Scientist: The site on TraB, a bacterial conjugal transfer protein, mixes greasy helical side chains with charged ones, next to a loop with exposed backbone. How does a nanobody cover the nonpolar surface without leaving polar groups stranded?

The target sequence: MANIDEQILRATKEIVVKFIEAGRISPSGFHETFKDIYHTVEYTTKESIRKSREEEPVEQASEEKPVKKKKKKN

The starting nanobody: EVQLVESGGGLVQPGRSLTLSCAASGSIYNIKNMGWYRQAPGKQRELVAAIIFINISYADSVKGRFTISRDNAKNSIYLQMNSLRPEDTALYYCAREGIISTEADYWGQGTQVTVSS

This is the structural model for those sequences.
Amino acid sequence: MANIDEQILRATKEIVVKFIEAGRISPSGFHETFKDIYHTVEYTTKESIRKSREEEPVEQASEEKPVKKKKKKN
Amino acid sequence: EVQLVESGGGLVQPGRSLTLSCAASGSIYNIKNMGWYRQAPGKQRELVAAIIFINISYADSVKGRFTISRDNAKNSIYLQMNSLRPEDTALYYCAREGIISTEADYWGQGTQVTVSS
Repeated sequence: MANIDEQILRATKEIVVKFIEAGRISPSGFHETFKDIYHTVEYTTKESIRKSREEEPVEQASEEKPVKKKKKKN
Repeated sequence: EVQLVESGGGLVQPGRSLTLSCAASGSIYNIKNMGWYRQAPGKQRELVAAIIFINISYADSVKGRFTISRDNAKNSIYLQMNSLRPEDTALYYCAREGIISTEADYWGQGTQVTVSS
């Protein structure tokens, strides 16, 4: 059973491969771009999970802001 | 709401230059992953140039003649088109590239470029 970090890494690899096959990632930009895509996938995945769990008050100060209803720190 | 607005198209003679602009607004708050596409009558839409984070890529047919650039302060991307040819005639679209989907997920309305004597 893959944990969430392993799932994020697998999705990142698949996305990166598609961009490489399309010629949209250069060798010199690979390392930084891999990280950027990883963070995009990670943020999207974890934000989705957090929203599902906030259907009713788990407010713990888990992120401190409750304020954040919709937008996060960008 | 999301808006991408292209401008700068026109009718020009072969060998001349044009610069296309695309301004992003609405919920597009960054332009890290963007592309220019074109569609000529009767043909499929094709990628012309793209920026994916720090990577810039071009279709083979425009390499050396077209340059894509990004100005984050103006929330805009540009396509400098030099040495234009009749086969560059097309409707040019700005698009935001979806990273998760690996496909463009927002499109502008397009600006026409016509290269003709």

Colleague: We can compare variants with the best design so far, the template. All structures and binding outcomes here are computed, not measured. Numbering runs sequentially along each chain rather than by an antibody scheme.

Scientist: In the binder's CDR2, I54 rests on target G29 and E32, and S57 grazes target G23 and R24. In CDR3, I100 meets target V41. If I54T+S57T+I100N were made, would binding suffer?

Colleague: Yes, predicted binding suffers greatly, and no reliable pose emerges. Losing two hydrophobic side chains may be responsible, but the three effects cannot be separated.

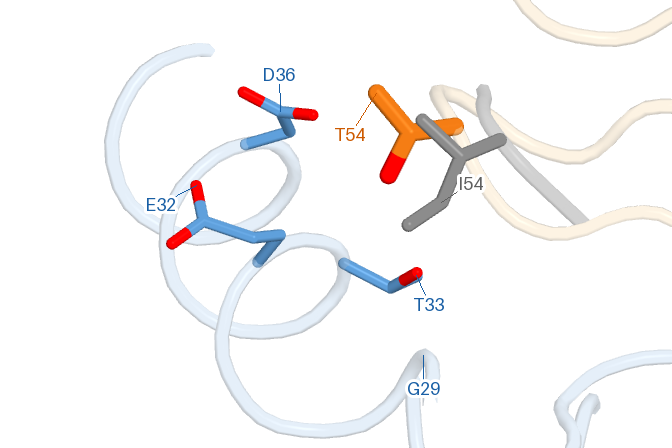
I54T near target G29, E32, T33 and D36, with the old side chain gray, the new one orange and target residues blue. In every panel, a dashed line is a polar contact in that particular model; only those that persist from model to model count as bonds in the text.

Scientist: E97, in CDR3, forms a salt bridge with target R24. Might E97F bind more poorly?

Colleague: Yes, far poorer binding is expected, with no dependable placement. This template may need the charge pair to locate R24.

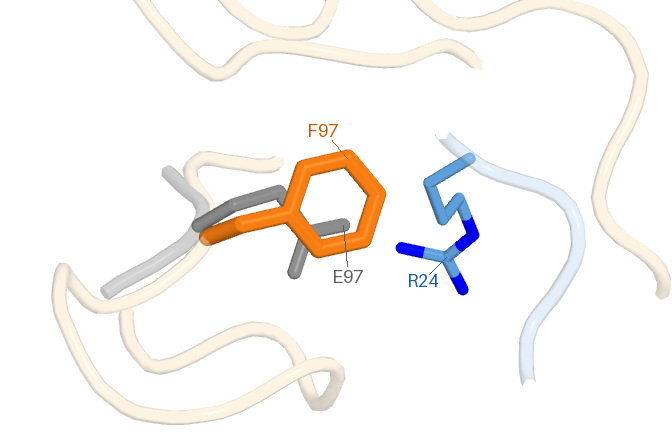
E97F beside target R24.

Scientist: Is the interaction likely to be reinforced by I54S alone, shrinking the side chain against target G29 and E32?

Colleague: No, it is predicted to be badly undermined. The docking becomes uncertain, so the starting pose perhaps leans on that isoleucine.

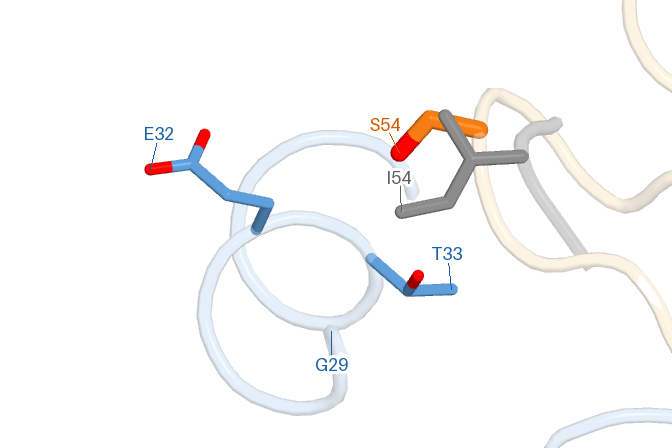
I54S with target G29, E32 and T33.

Scientist: CDR2's I52 lies against target F19 and R24. How would I52V change the interaction?

Colleague: It is expected to weaken it sharply, leaving no convincing pose. Valine is just one carbon smaller, which suggests little tolerance for looser packing in these surroundings.

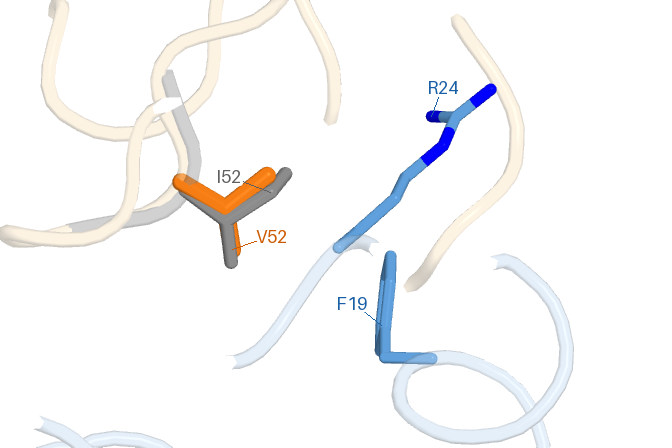
I52V laid onto the template's pose, with target F19 and R24.

Scientist: G98 in CDR3 only brushes target F19. Would binding suffer with G98E?

Colleague: No, predicted binding actually improves, and this becomes the template. E98 still only brushes F19, but the pose shifts. Binder A50 now meets target R24, binder I52 reaches target I25, and binder N55 trades its hydrogen bond to target T33 for one to the backbone of target S28. Replacing a flexible glycine may favor a better loop shape; the glutamate's own contacts do not explain the gain.

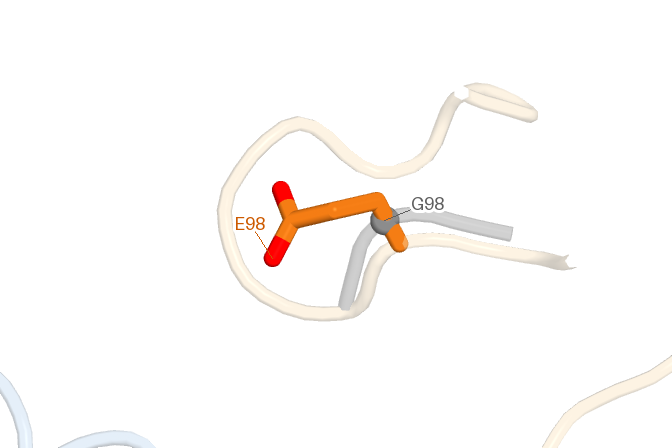
G98E, with no target residue close enough to be drawn.

Scientist: Binder S57 now hydrogen-bonds to the backbone of target G23 and R24 and sits against I25 and S26. Might S57T bind more poorly?

Colleague: Yes, poorer binding is expected. Threonine keeps the G23 bond and the packing, but touches R24 without bonding to it. Binder I56 also loses its backbone hydrogen bond to target S26. The added methyl probably disturbs the close fit against this loop.

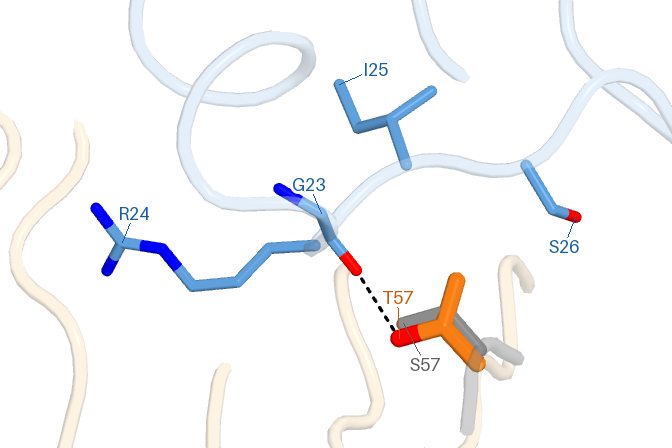
S57T beside target G23, R24, I25 and S26.

Scientist: In this template, binder E97 both presses against target R24 and pairs with its charge. Is E97F likely to reinforce the interaction here?

Colleague: No, the prediction has it severely undermined, with no trustworthy pose. Phenylalanine alone apparently cannot make up for the salt bridge.

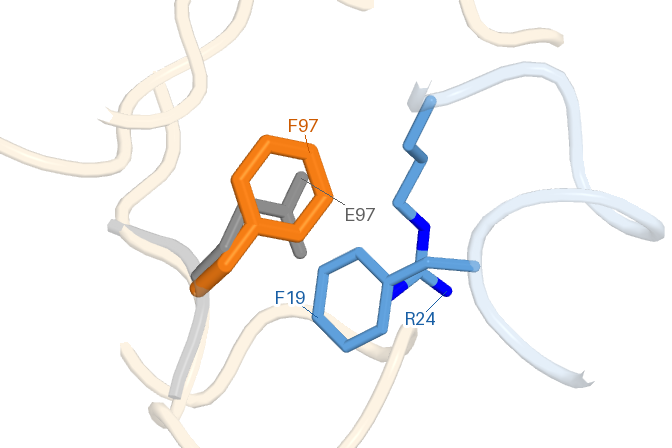
E97F superimposed on the template's pose, with target F19 and R24.

Scientist: With binder I52 now touching target I25 as well as F19 and R24, how would I52V change things?

Colleague: It greatly weakens the modelled interaction, and the placement is unreliable. The shifted pose still seems to depend on isoleucine's reach.

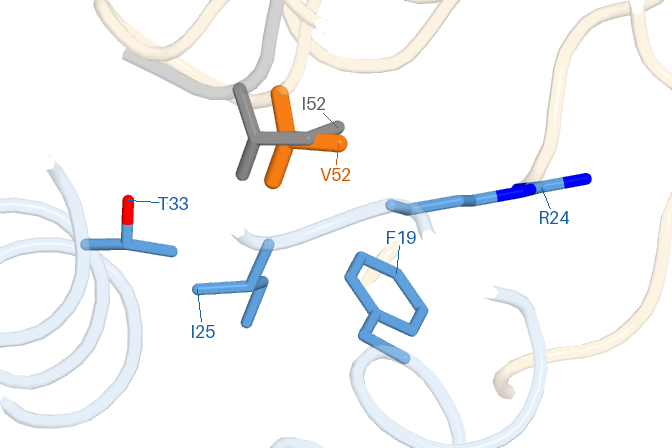
I52V among target F19, R24, I25 and T33.

Scientist: CDR3's I99 nestles against target F19, I37 and T40. If I99R were made, would binding suffer?

Colleague: Yes, heavily, according to the prediction, which finds no clear pose. A long, charged side chain is probably costly to bury in this mostly nonpolar patch.

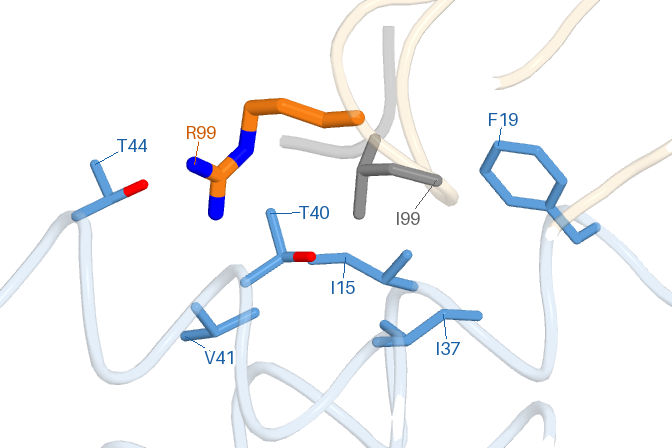
I99R laid onto the template's pose, with target I15, F19, I37, T40, V41 and T44.

Scientist: CDR2's N55 touches target I25 and T33 and hydrogen-bonds to the backbone of S26 and S28. Might the similarly shaped N55D bind more poorly?

Colleague: Yes, much poorer binding is expected, without a settled pose. Asparagine's amide can donate hydrogen bonds, whereas aspartate's carboxylate only accepts them and adds a charge, which likely suits this loop badly.

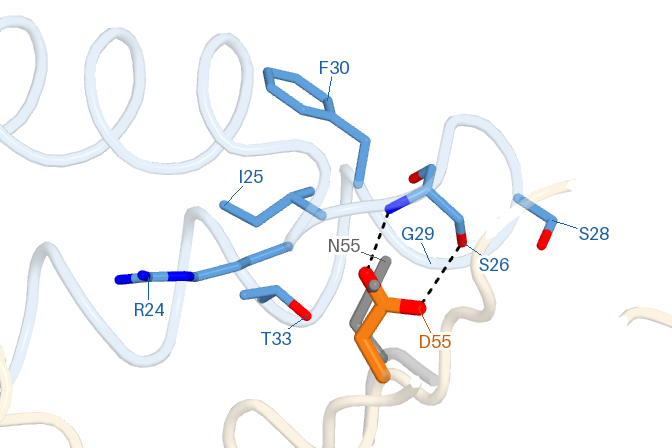
N55D with target I25, S26, S28, G29 and T33.

Scientist: F53, in CDR2, lies on the target helix at D36 and I37. Is the interaction likely to be reinforced by F53N?

Colleague: No, it is predicted to be strongly undermined, and no credible complex appears. A small amide presumably cannot cover I37 as the ring does.

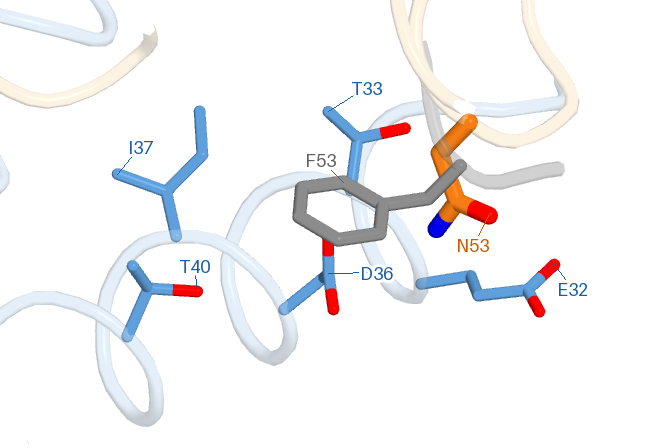
F53N near target T33, D36, I37 and T40.

Scientist: How would F53T change the interaction, offering target D36 and I37 a side chain with a methyl group?

Colleague: It is expected to weaken it greatly too. The pose is again uncertain, and one methyl is probably too little nonpolar surface.

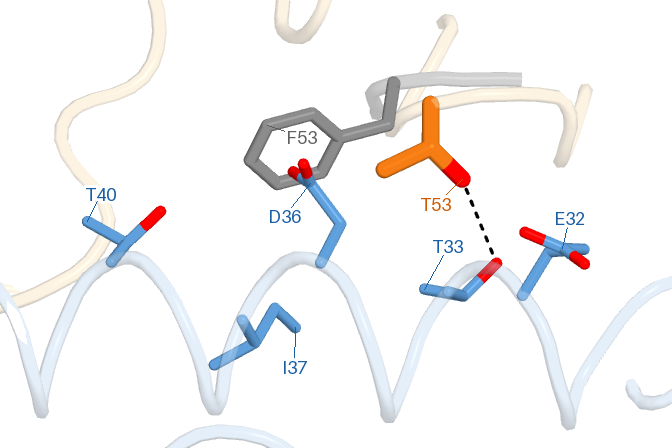
F53T near target T33, D36, I37 and T40.

Scientist: Binder I52 contacts target F19, R24 and I25, the backbone of binder I56 bonds to target S26, and binder I99 contacts target F19, I37 and T40. Would binding suffer with I52Q+I56V+I99V?

Colleague: Yes, predicted binding falls steeply, with no reliable arrangement. Added polarity and reduced bulk around F19 could both matter, though no single mutation can be blamed.

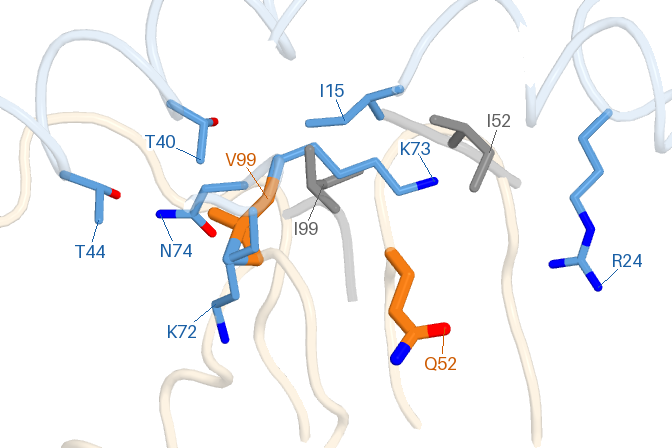
I99V and I52Q, with target residues including I15, R24, T40 and T44.

Scientist: F53L keeps a sizeable hydrophobe facing target D36 and I37. Might it bind more poorly?

Colleague: Yes, far poorer binding is expected, and the docking is unresolved. Since asparagine, threonine and leucine all fall short, the ring's size or flatness seems to matter beyond greasiness.

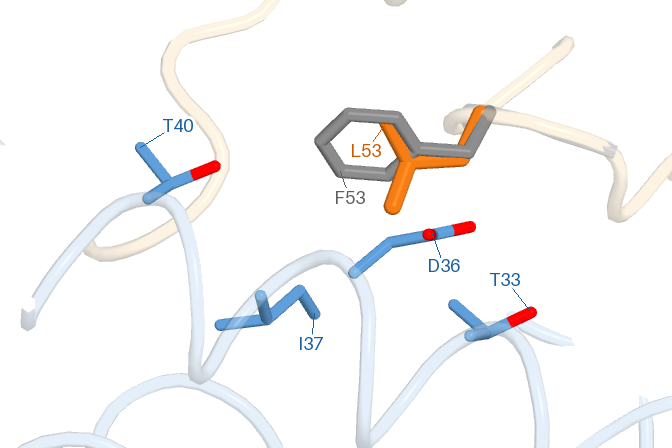
F53L superimposed on the template's pose, with target T33, D36, I37 and T40.

Scientist: In the G98E template, binder I54 rests only on target E32. Is I54S likely to reinforce the interaction?

Colleague: Yes, it is predicted to be reinforced, and the template now carries I54S+G98E. Serine merely skims target E32 and D36, and binder I56 loses its backbone bond to target S26, so the contacts do not explain the gain. Perhaps the shifted pose no longer needs isoleucine, and a small polar group suits the acidic neighbors. The same mutation is very damaging in the starting design.

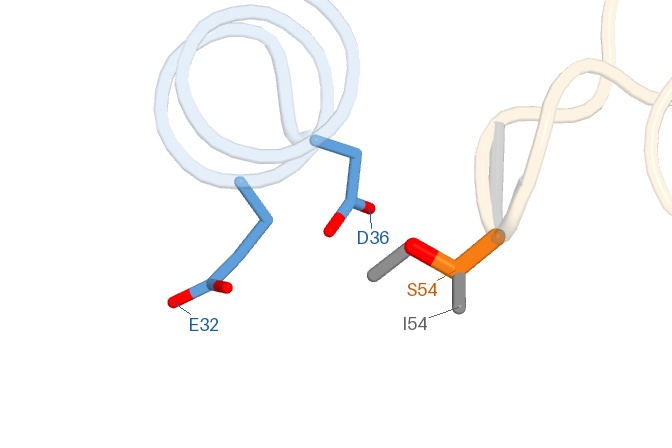
I54S beside target E32 and D36.

Scientist: Binder N55 and S57 hydrogen-bond to the target loop's backbone. CDR3's T102 touches target I15, K18 and F19, while its backbone bonds to target R24. How would N55S+S57G+T102N change the interaction?

Colleague: It is expected to weaken it drastically, with no well-defined pose. Shortening both loop-binding side chains may cost their hydrogen bonds, but T102N could contribute too.

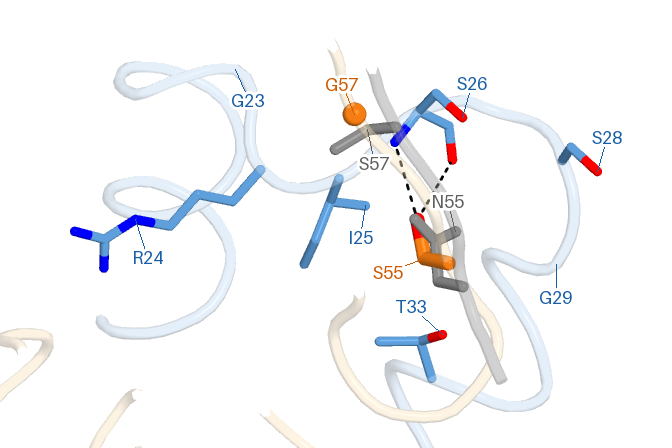
N55S and S57G along target G23, R24, I25, S26 and S28.

Scientist: If only T102D were made, where threonine meets target I15, K18 and F19, would binding suffer?

Colleague: Yes, predicted binding suffers greatly. Aspartate gains a salt bridge with K18 and keeps F19 and the backbone bond to R24, but loses I15. Binder I99 picks up target I15, while framework L47 loses target G23. The new charge pair probably fails to repay the cost of pulling a carboxylate out of water beside nonpolar residues.

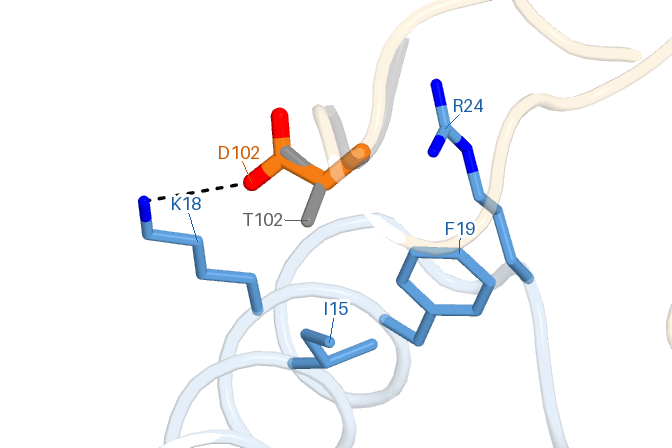
T102D with target I15, K18, F19 and R24.

Scientist: With I54S+G98E in place, binder I52 still contacts target F19, R24 and I25. Might I52V bind more poorly here?

Colleague: Yes, much poorer binding is expected, again without a dependable pose. Trimming this side chain by itself plausibly leaves a gap.

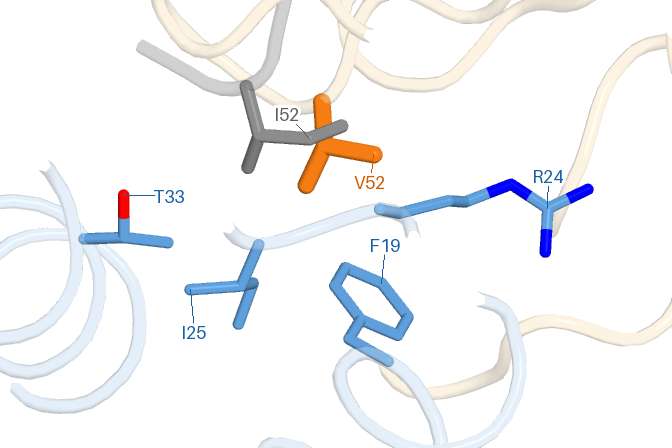
I52V near target F19, R24, I25 and T33.

Scientist: Binder I52 has those same contacts, binder E97 pairs with target R24, and CDR3's A104 has no consistent target contact. Is the interaction likely to be reinforced by I52V+E97F+A104I?

Colleague: Yes, it is predicted to be reinforced, and all three join the template. V52 keeps target F19, R24 and I25, F97 lies against F19 and R24, and I104 grazes R24. Binder N55 regains its bond to target T33 and binder I99 reaches target I15, while binder S57 loses its bond to the R24 backbone.

I52V and E97F are each very damaging alone, so the mutations appear to cooperate. Valine may make room for the ring, while the ring fills space around F19. A104I is never seen alone, so its share is unknown.

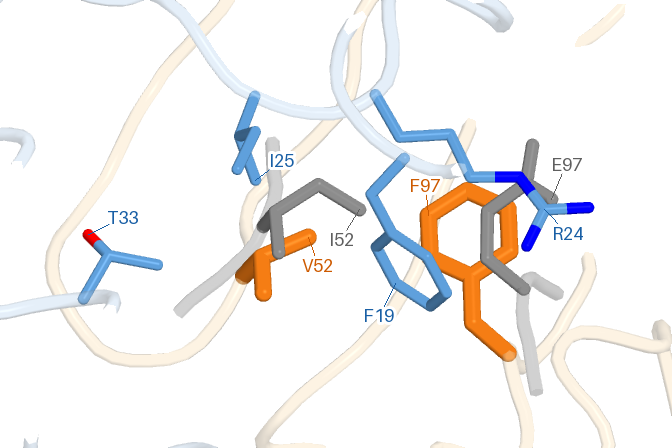
I52V and E97F with target F19, R24, I25 and T33.

Scientist: Which design is best overall?

Colleague: The one carrying I52V+I54S+E97F+G98E+A104I. It is predicted to bind far better than the start, with a confidently modelled interface.

Its sequence: EVQLVESGGGLVQPGRSLTLSCAASGSIYNIKNMGWYRQAPGKQRELVAAIVFSNISYADSVKGRFTISRDNAKNSIYLQMNSLRPEDTALYYCARFEIISTEIDYWGQGTQVTVSS

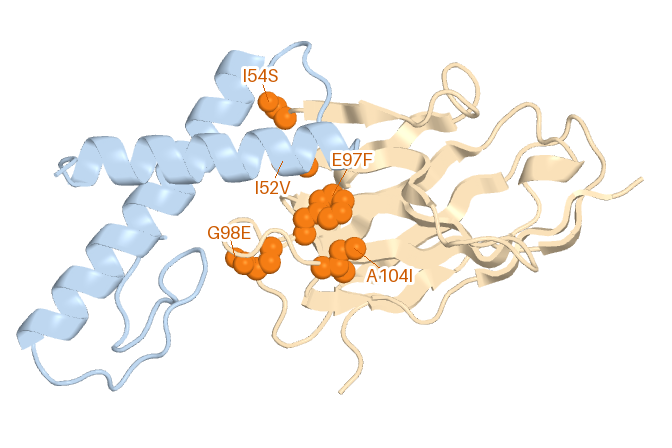
The whole final complex, with the target pale blue, the binder pale orange and side chains that differ from the start as orange spheres.

Scientist: So what does this target want from a binder?

Colleague: The predictions favor well-fitted, largely nonpolar cover for the helices. Binder F53 puts an aromatic ring on target D36 and I37. Binder I99 spans target I15, F19, I37 and T40, binder I100 covers target T40, V41 and T44, and the neutral T102 meets target I15, K18 and F19.

Along the target loop from G23 to S28, they favor compact, uncharged hydrogen-bonding side chains, the binder's N55 and S57. Around target F19 and R24, they favor binder V52 and F97 together, accompanied by I104, with L47 and A50 also against R24. Outside that combination, isoleucine at 52 and a salt-bridging glutamate at 97 do better. At the rim, they favor binder E98, and S54 once E98 is present.

They argue against arginine at binder position 99, aspartate at 55 or 102, threonine at 57 and smaller side chains at 53. Avoid adding a charge just because a partner is nearby, and avoid taking a mutation out of the combination in which it is predicted to help.